# Reading a minibinder's interface with a PqqD family protein

The target is a PqqD family protein from Chloroflexota, and the sequence here may be a single domain of it. Its binding site lies mostly on beta strands, where hydrophobic and aromatic side chains sit beside acidic ones.

Target sequence: MSQRPRREPDYCLEVIDNELLLFHPARTQILYCNETASLIWQLCDGQRSSEEITALLAAAFPQAAETIAADVAATLQQFMQQGAIEWV

The binder is a 67-residue miniprotein that meets this surface mainly with its first and third helices.

Starting design: SFVKYLYKFVETFAEGRMSKESKEKLKKIADEIIEEYEKKGIEIDEKEFQKILRILLKEAKKIIRAQ

Backbone model:
């Protein structure tokens, strides 16, 4: 069973146009999410695998479908390295 | 204080995206905005923080386009 990314708690969101800045008061951390990363972040609810996230985005953005899997994988890896998600 | 997050944004956004000179330009913009708030006696609460972040993000993208 593929692992499912889940947002770590206690991140506050600042929405700027279609992008997010995530800040964590206890960690003194701020992360920038461009438009694609913002969508991925919001889909990391612990209920979807990375493959399911990729499929949803590929259906929503068919012109980008060939690159979306790589974008999702790279984005989730960054979120994991930054402590922004956990695998469940 | 939200001020430390403004400087953390400058560091985080600049890393891997900006030359040292460009990062210093962005930091100066942040400094000037924060000084203006201090002169006016306006506390940087969450609403003001969001406004300042919006300005800084727009300026940062402008700096990158000019690099």
């Amino acid at each position: 069973m593929s692992q499912r990314p889940r947002r770590e708690p206690d991140y506050c969101l600042e929405v700027i146009d279609n992008e997010l800045l995530l800040f964590h008061p206890a960690r003194t951390q701020i992360l920038y999410c461009n438009e694609t990363a913002s969508l991925i972040w919001q889909l990391c609810d612990g209920q979807r695998s990375s493959e399911e996230i990729t499929a949803l985005l590929a259906a929503a953005f068919p012109q980008a479908a060939e690159t979306i899997a790589a974008d999702v994988a790279a984005t989730l890896q960054q979120f994991m390295q930054q402590g922004a998600i956990e695998w469940v | 204080s939200f001020v430390k997050y403004l400087y953390k944004f400058v560091e985080t956004f600049a890393e891997g995206r900006m030359s040292k000179e460009s990062k210093e330009k962005l930091k100066k913009i942040a400094d000037e905005i924060i000084e203006e708030y201090e002169k006016k006696g306006i506390e940087i609460d969450e609403k003001e923080f969001q406004k300042i972040l919006r300005i800084l993000l727009k300026e940062a993208k402008k700096i990158i386009r000019a690099q």

All structures and outcomes below are computed predictions, evaluated at the interface, and none is a measurement. Each variant makes one change to the working design, the best binder so far, and is compared with it.

## The helices that face the strands

Q: Binder L57, in helix 3, rests against the target's I16 and Y32. What does L57F do?

A: It is expected to give a weaker binder. The model cannot place this variant reliably, so there are no trustworthy contacts to explain why. Leucine stays.

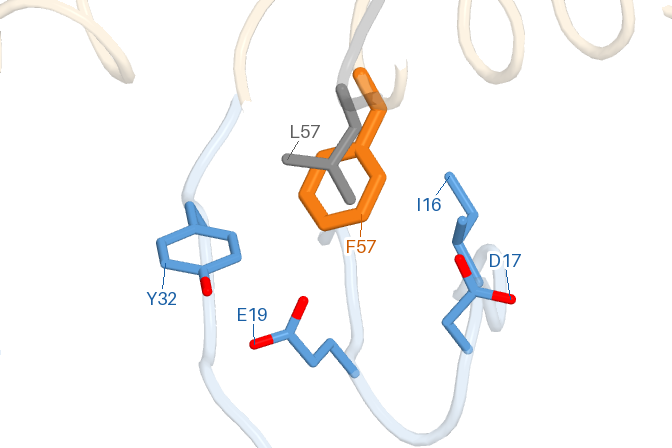
L57F beside target I16, D17, E19 and Y32, with the old side chain gray, the new one orange and target residues blue. These views use one predicted model apiece and draw its polar contacts as dashes; the discussion ignores those that don't recur across predictions.

Q: Binder F2, near the start of helix 1, touches target F23. How does F2Y fare?

A: The change is predicted to be harmless but brings no gain, and it is not kept. Tyrosine touches the same target ring, suggesting that its added hydroxyl matters little.

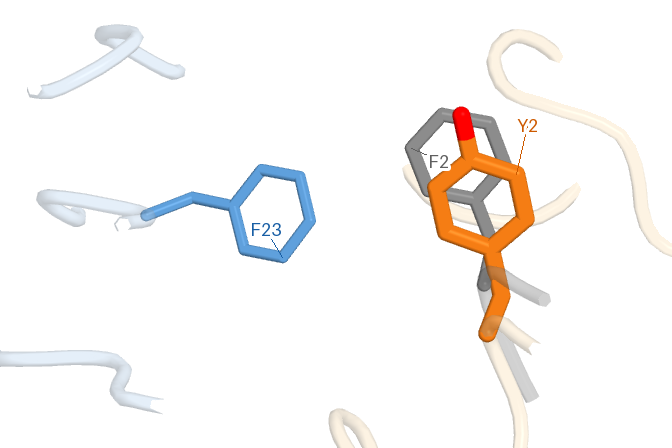
F2Y shown with target F23.

Q: Binder K4 lies against target T28. What happens with K4T?

A: Predicted affinity stays about the same, and lysine remains. The shorter threonine only grazes target T28, so that contact probably contributes little.

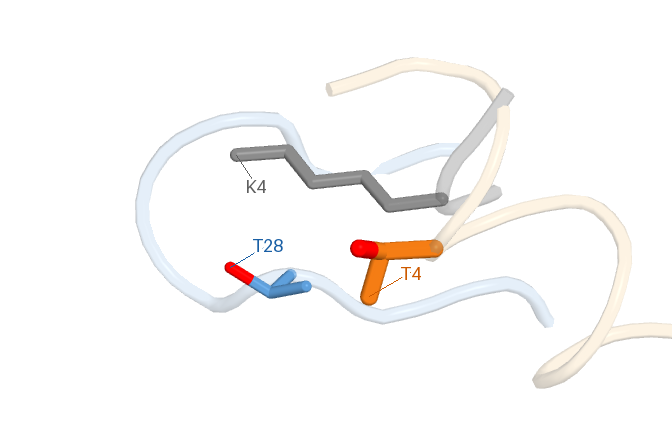
K4T shown with target T28.

Q: Binder F13, further along helix 1, meets the ring of target Y32. What about F13I?

A: This variant is far less likely to bind, by the model, and is dropped. Its placement is uncertain, but a branched aliphatic side chain may be a poor substitute for a flat ring against tyrosine.

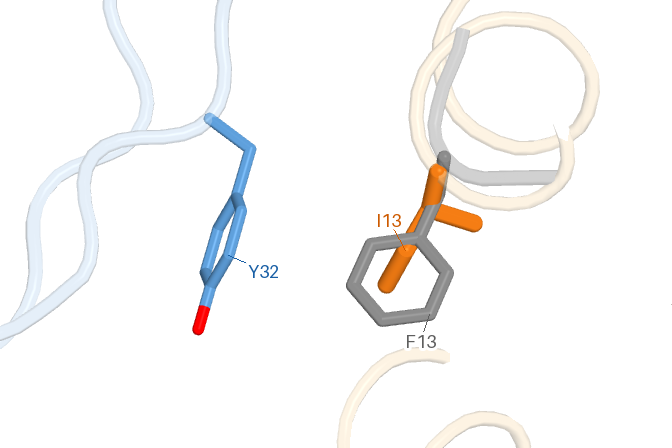
F13I laid onto the working design's pose, with target Y32.

Q: L57M puts a flexible chain where the binder's leucine touches target I16 and Y32. What follows?

A: Methionine is expected to reduce affinity, so leucine stays. No dependable pose emerges, which leaves the cause open.

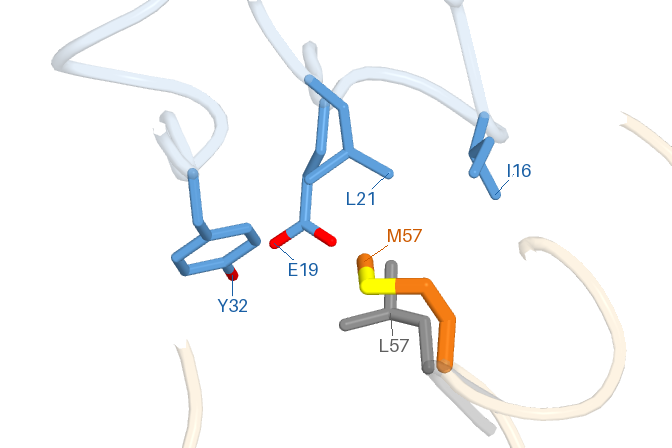
L57M shown with target I16, E19, L21 and Y32.

Q: Binder F49, in helix 3, sits against target F23. What is the effect of F49Y?

A: It is predicted to be very harmful and is set aside. The model settles on no convincing complex. One possibility is that this spot needs a large, fully nonpolar group, and burying a hydroxyl there is costly.

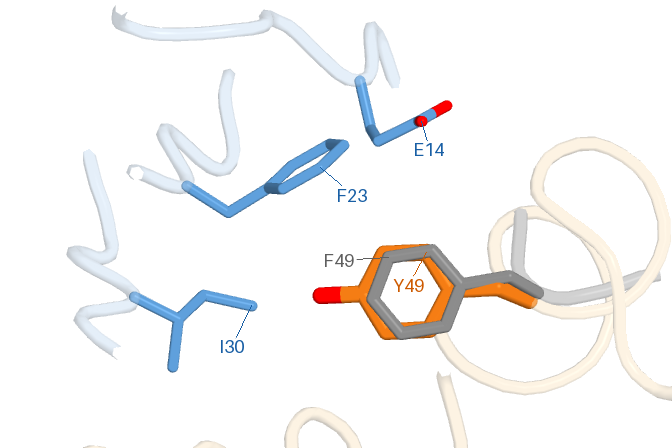
F49Y laid onto the working design's pose, with target E14, F23 and I30.

Q: F13R replaces the binder ring that touches target Y32 with a long, positive side chain. How does it do?

A: The result is expected to be a much weaker binder, and its pose is unreliable. Arginine can stack on aromatic rings, but here it apparently cannot stand in for phenylalanine, which stays.

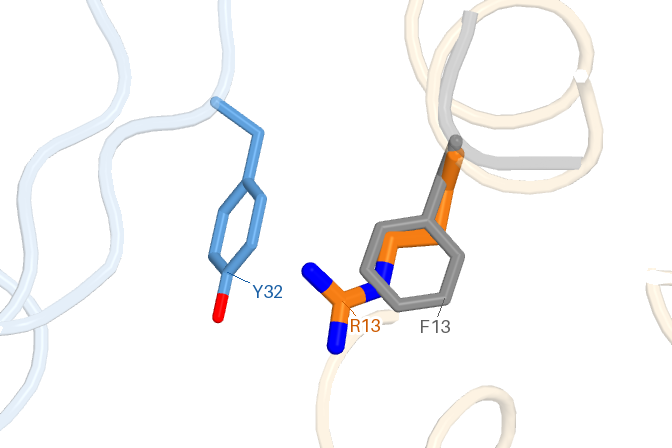
F13R laid onto the working design's pose, with target Y32.

## Around the target's E14 and Y32

Q: Binder Q50, in helix 3, contacts the acidic target residue E14. What does Q50R do?

A: It is expected to enhance affinity, and it enters the working design. R50 forms a salt bridge with target E14, lies against that residue and target F23, and hydrogen-bonds to the backbone of target L13. Arginine's charge and reach probably account for the gain. Elsewhere, binder Y5 adds a hydrogen bond to the backbone of target H24, while binder F2 slips away from target F23.

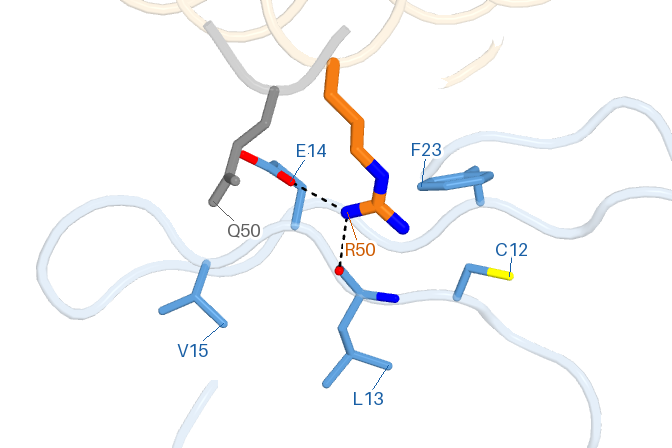
Q50R shown with target C12, L13, E14, V15 and F23.

Q: Binder R17, in a loop, leans on target Y32. How does R17M compare?

A: By the model, it is less likely to bind, so arginine remains. The pose is too uncertain to interpret, though methionine lacks both the charge and the flat tip that arginine can offer a ring.

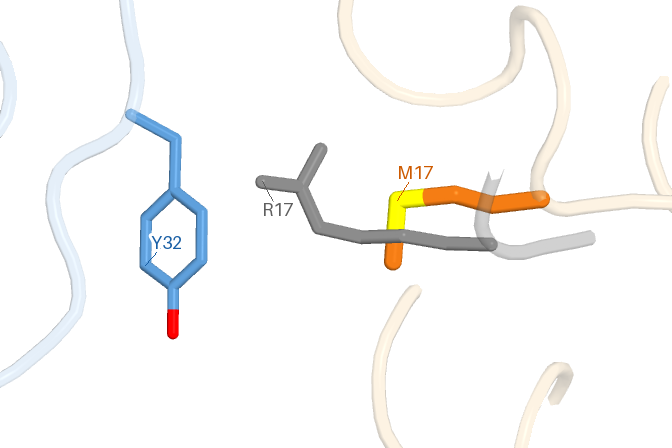
R17M shown with target Y32.

Q: F13Y adds a hydroxyl to the binder ring facing target Y32. What is the result?

A: The change is predicted to be harmful and is not kept. Y13 still touches target Y32, while binder Y5 loses contact with target F23. The penalty is milder than with isoleucine or arginine, suggesting that this position prefers a ring, ideally a nonpolar one.

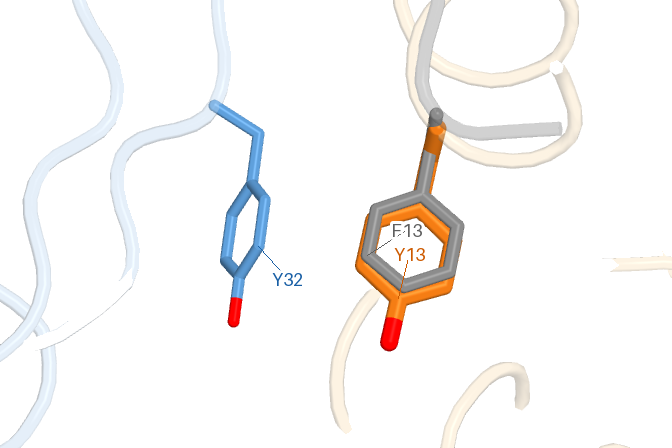
F13Y shown with target Y32.

Q: Binder L57 still contacts target I16 and Y32. What does L57F do in the current working design?

A: This time it is expected to make a stronger binder, and it is carried forward with Q50R. F57 keeps leucine's partners and also reaches target L21. Binder R54 gains contact with target E14, while binder K4 and L53 lose target T28 and I30, respectively.

Only Q50R separates this variant from the earlier L57F. Perhaps R50 holds helix 3 where the larger ring can fit, although the contacts do not establish that. A change's value can depend on the rest of the sequence.

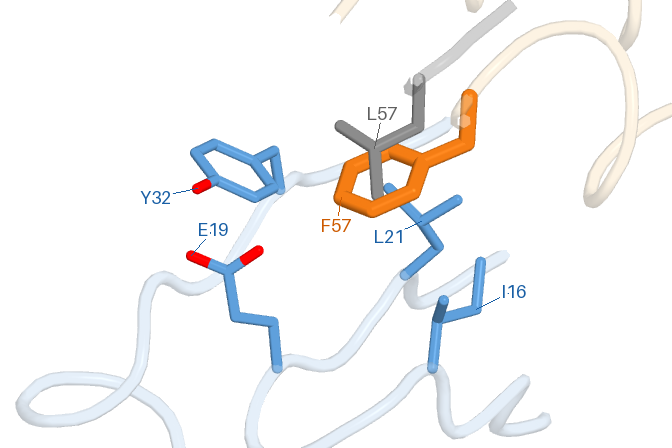
L57F shown with target I16, E19, L21 and Y32.

Q: R17Y offers a ring where the binder's arginine meets target Y32. How does it fare?

A: It is expected to reduce affinity sharply, and arginine stays. Y17 still touches target Y32, and binder K4 and F57 pick up target T28 and E19. However, binder Y5, E46 and R50 lose their packing against target I30, F23 and E14, respectively. Together with R17M, this suggests that arginine supplies something beyond bulk, possibly its charge.

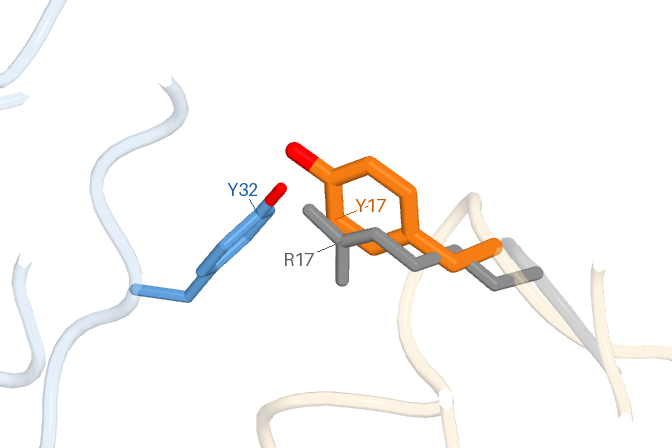
R17Y shown with target Y32.

## The patch around the target's F23 and I30

Q: Binder F2 now only brushes target F23. What does F2Y do here?

A: The variant is about as likely to bind as the working design, by the model, and is not adopted. Y2 makes no consistent contact with the target, which fits a peripheral role.

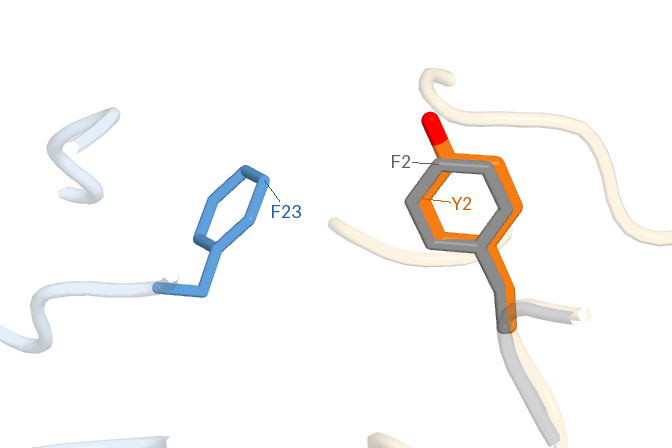
F2Y shown with target F23.

Q: Binder Y5, in helix 1, touches target F23, H24, T28 and I30, and hydrogen-bonds to the backbone of target H24 and P25. What happens with Y5L?

A: The change is predicted to be helpful and joins the working design. Leucine gives up the hydrogen bonds but nestles among target F23, P25, T28, Q29 and I30. Binder F2 now reaches target P25, and binder L53 regains target I30. A compact nonpolar side chain may let the surfaces fit well enough to outweigh the lost bonds.

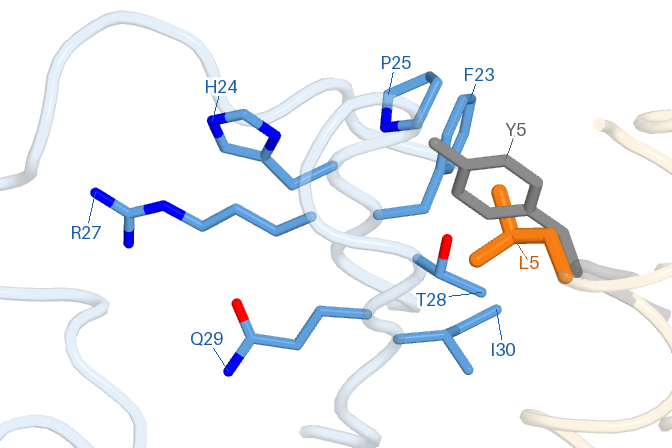
Y5L shown with target F23, H24, P25, R27, T28, Q29 and I30.

Q: F49S puts a small polar residue where the binder's ring meets target F23. What follows?

A: A far weaker binder is expected, so phenylalanine stays. S49 has no stable target contact. Binder L53 gains target F23, but it and binder R50 lose packing against target E14, and binder L5 loses target I30. Like F49Y, this points to a need for nonpolar bulk.

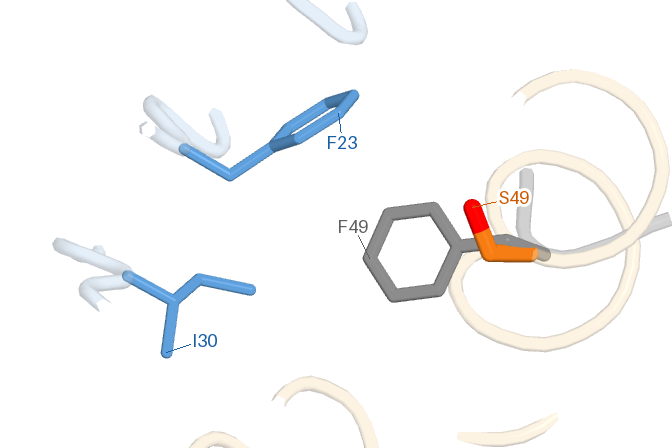
F49S shown with target F23 and I30.

Q: Binder L53, in helix 3, contacts target E14, L21 and I30. What about L53E?

A: It is predicted to be highly harmful and is rejected. The model finds no reliable pose. A negative charge would probably be poorly accommodated against target L21 and I30, and repelled by target E14.

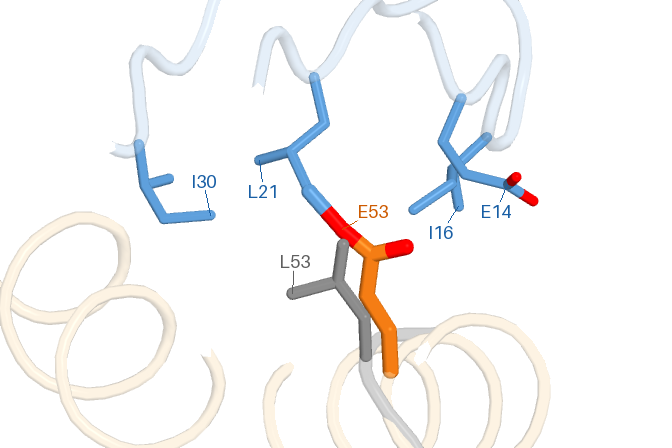
L53E shown with target E14, I16, L21 and I30.

## The whole interface

The best design overall is Y5L+Q50R+L57F, which is expected to be a much stronger binder than the start.

Final design: SFVKLLYKFVETFAEGRMSKESKEKLKKIADEIIEEYEKKGIEIDEKEFRKILRILFKEAKKIIRAQ

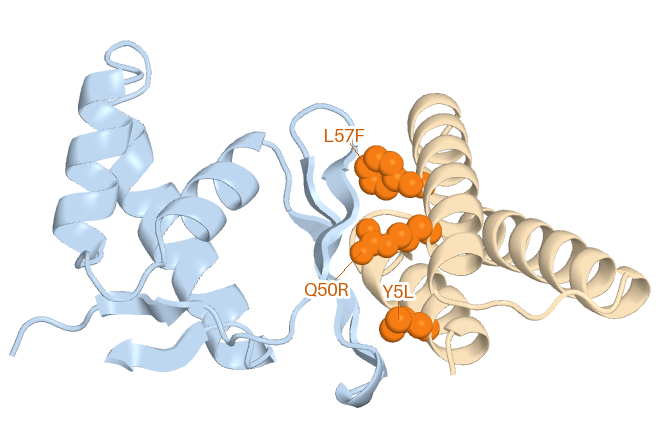
The final complex, with the target pale blue, the binder pale orange and the side chains of Y5L+Q50R+L57F as orange spheres.

The predictions favor a nonpolar center on the binder: leucines at 5 and 53 and phenylalanine at 49, covering the target's L21, F23 and I30 alongside the untested binder F9. Against target Y32, they favor phenylalanine at binder position 13 and arginine at 17. Phenylalanine at 57 spans target I16, L21 and Y32, but is favored only with binder R50 present.

Positive binder residues complement the target's acidic ones. Binder R50 and R54 form salt bridges with target E14, and binder K61 with target E19, though of these only position 50 is varied here. Binder positions 2 and 4 tolerate the changes tried. By the model, the things to avoid on the binder are a hydroxyl or loss of the ring at 13 or 49, methionine or tyrosine at 17, and a negative charge at 53.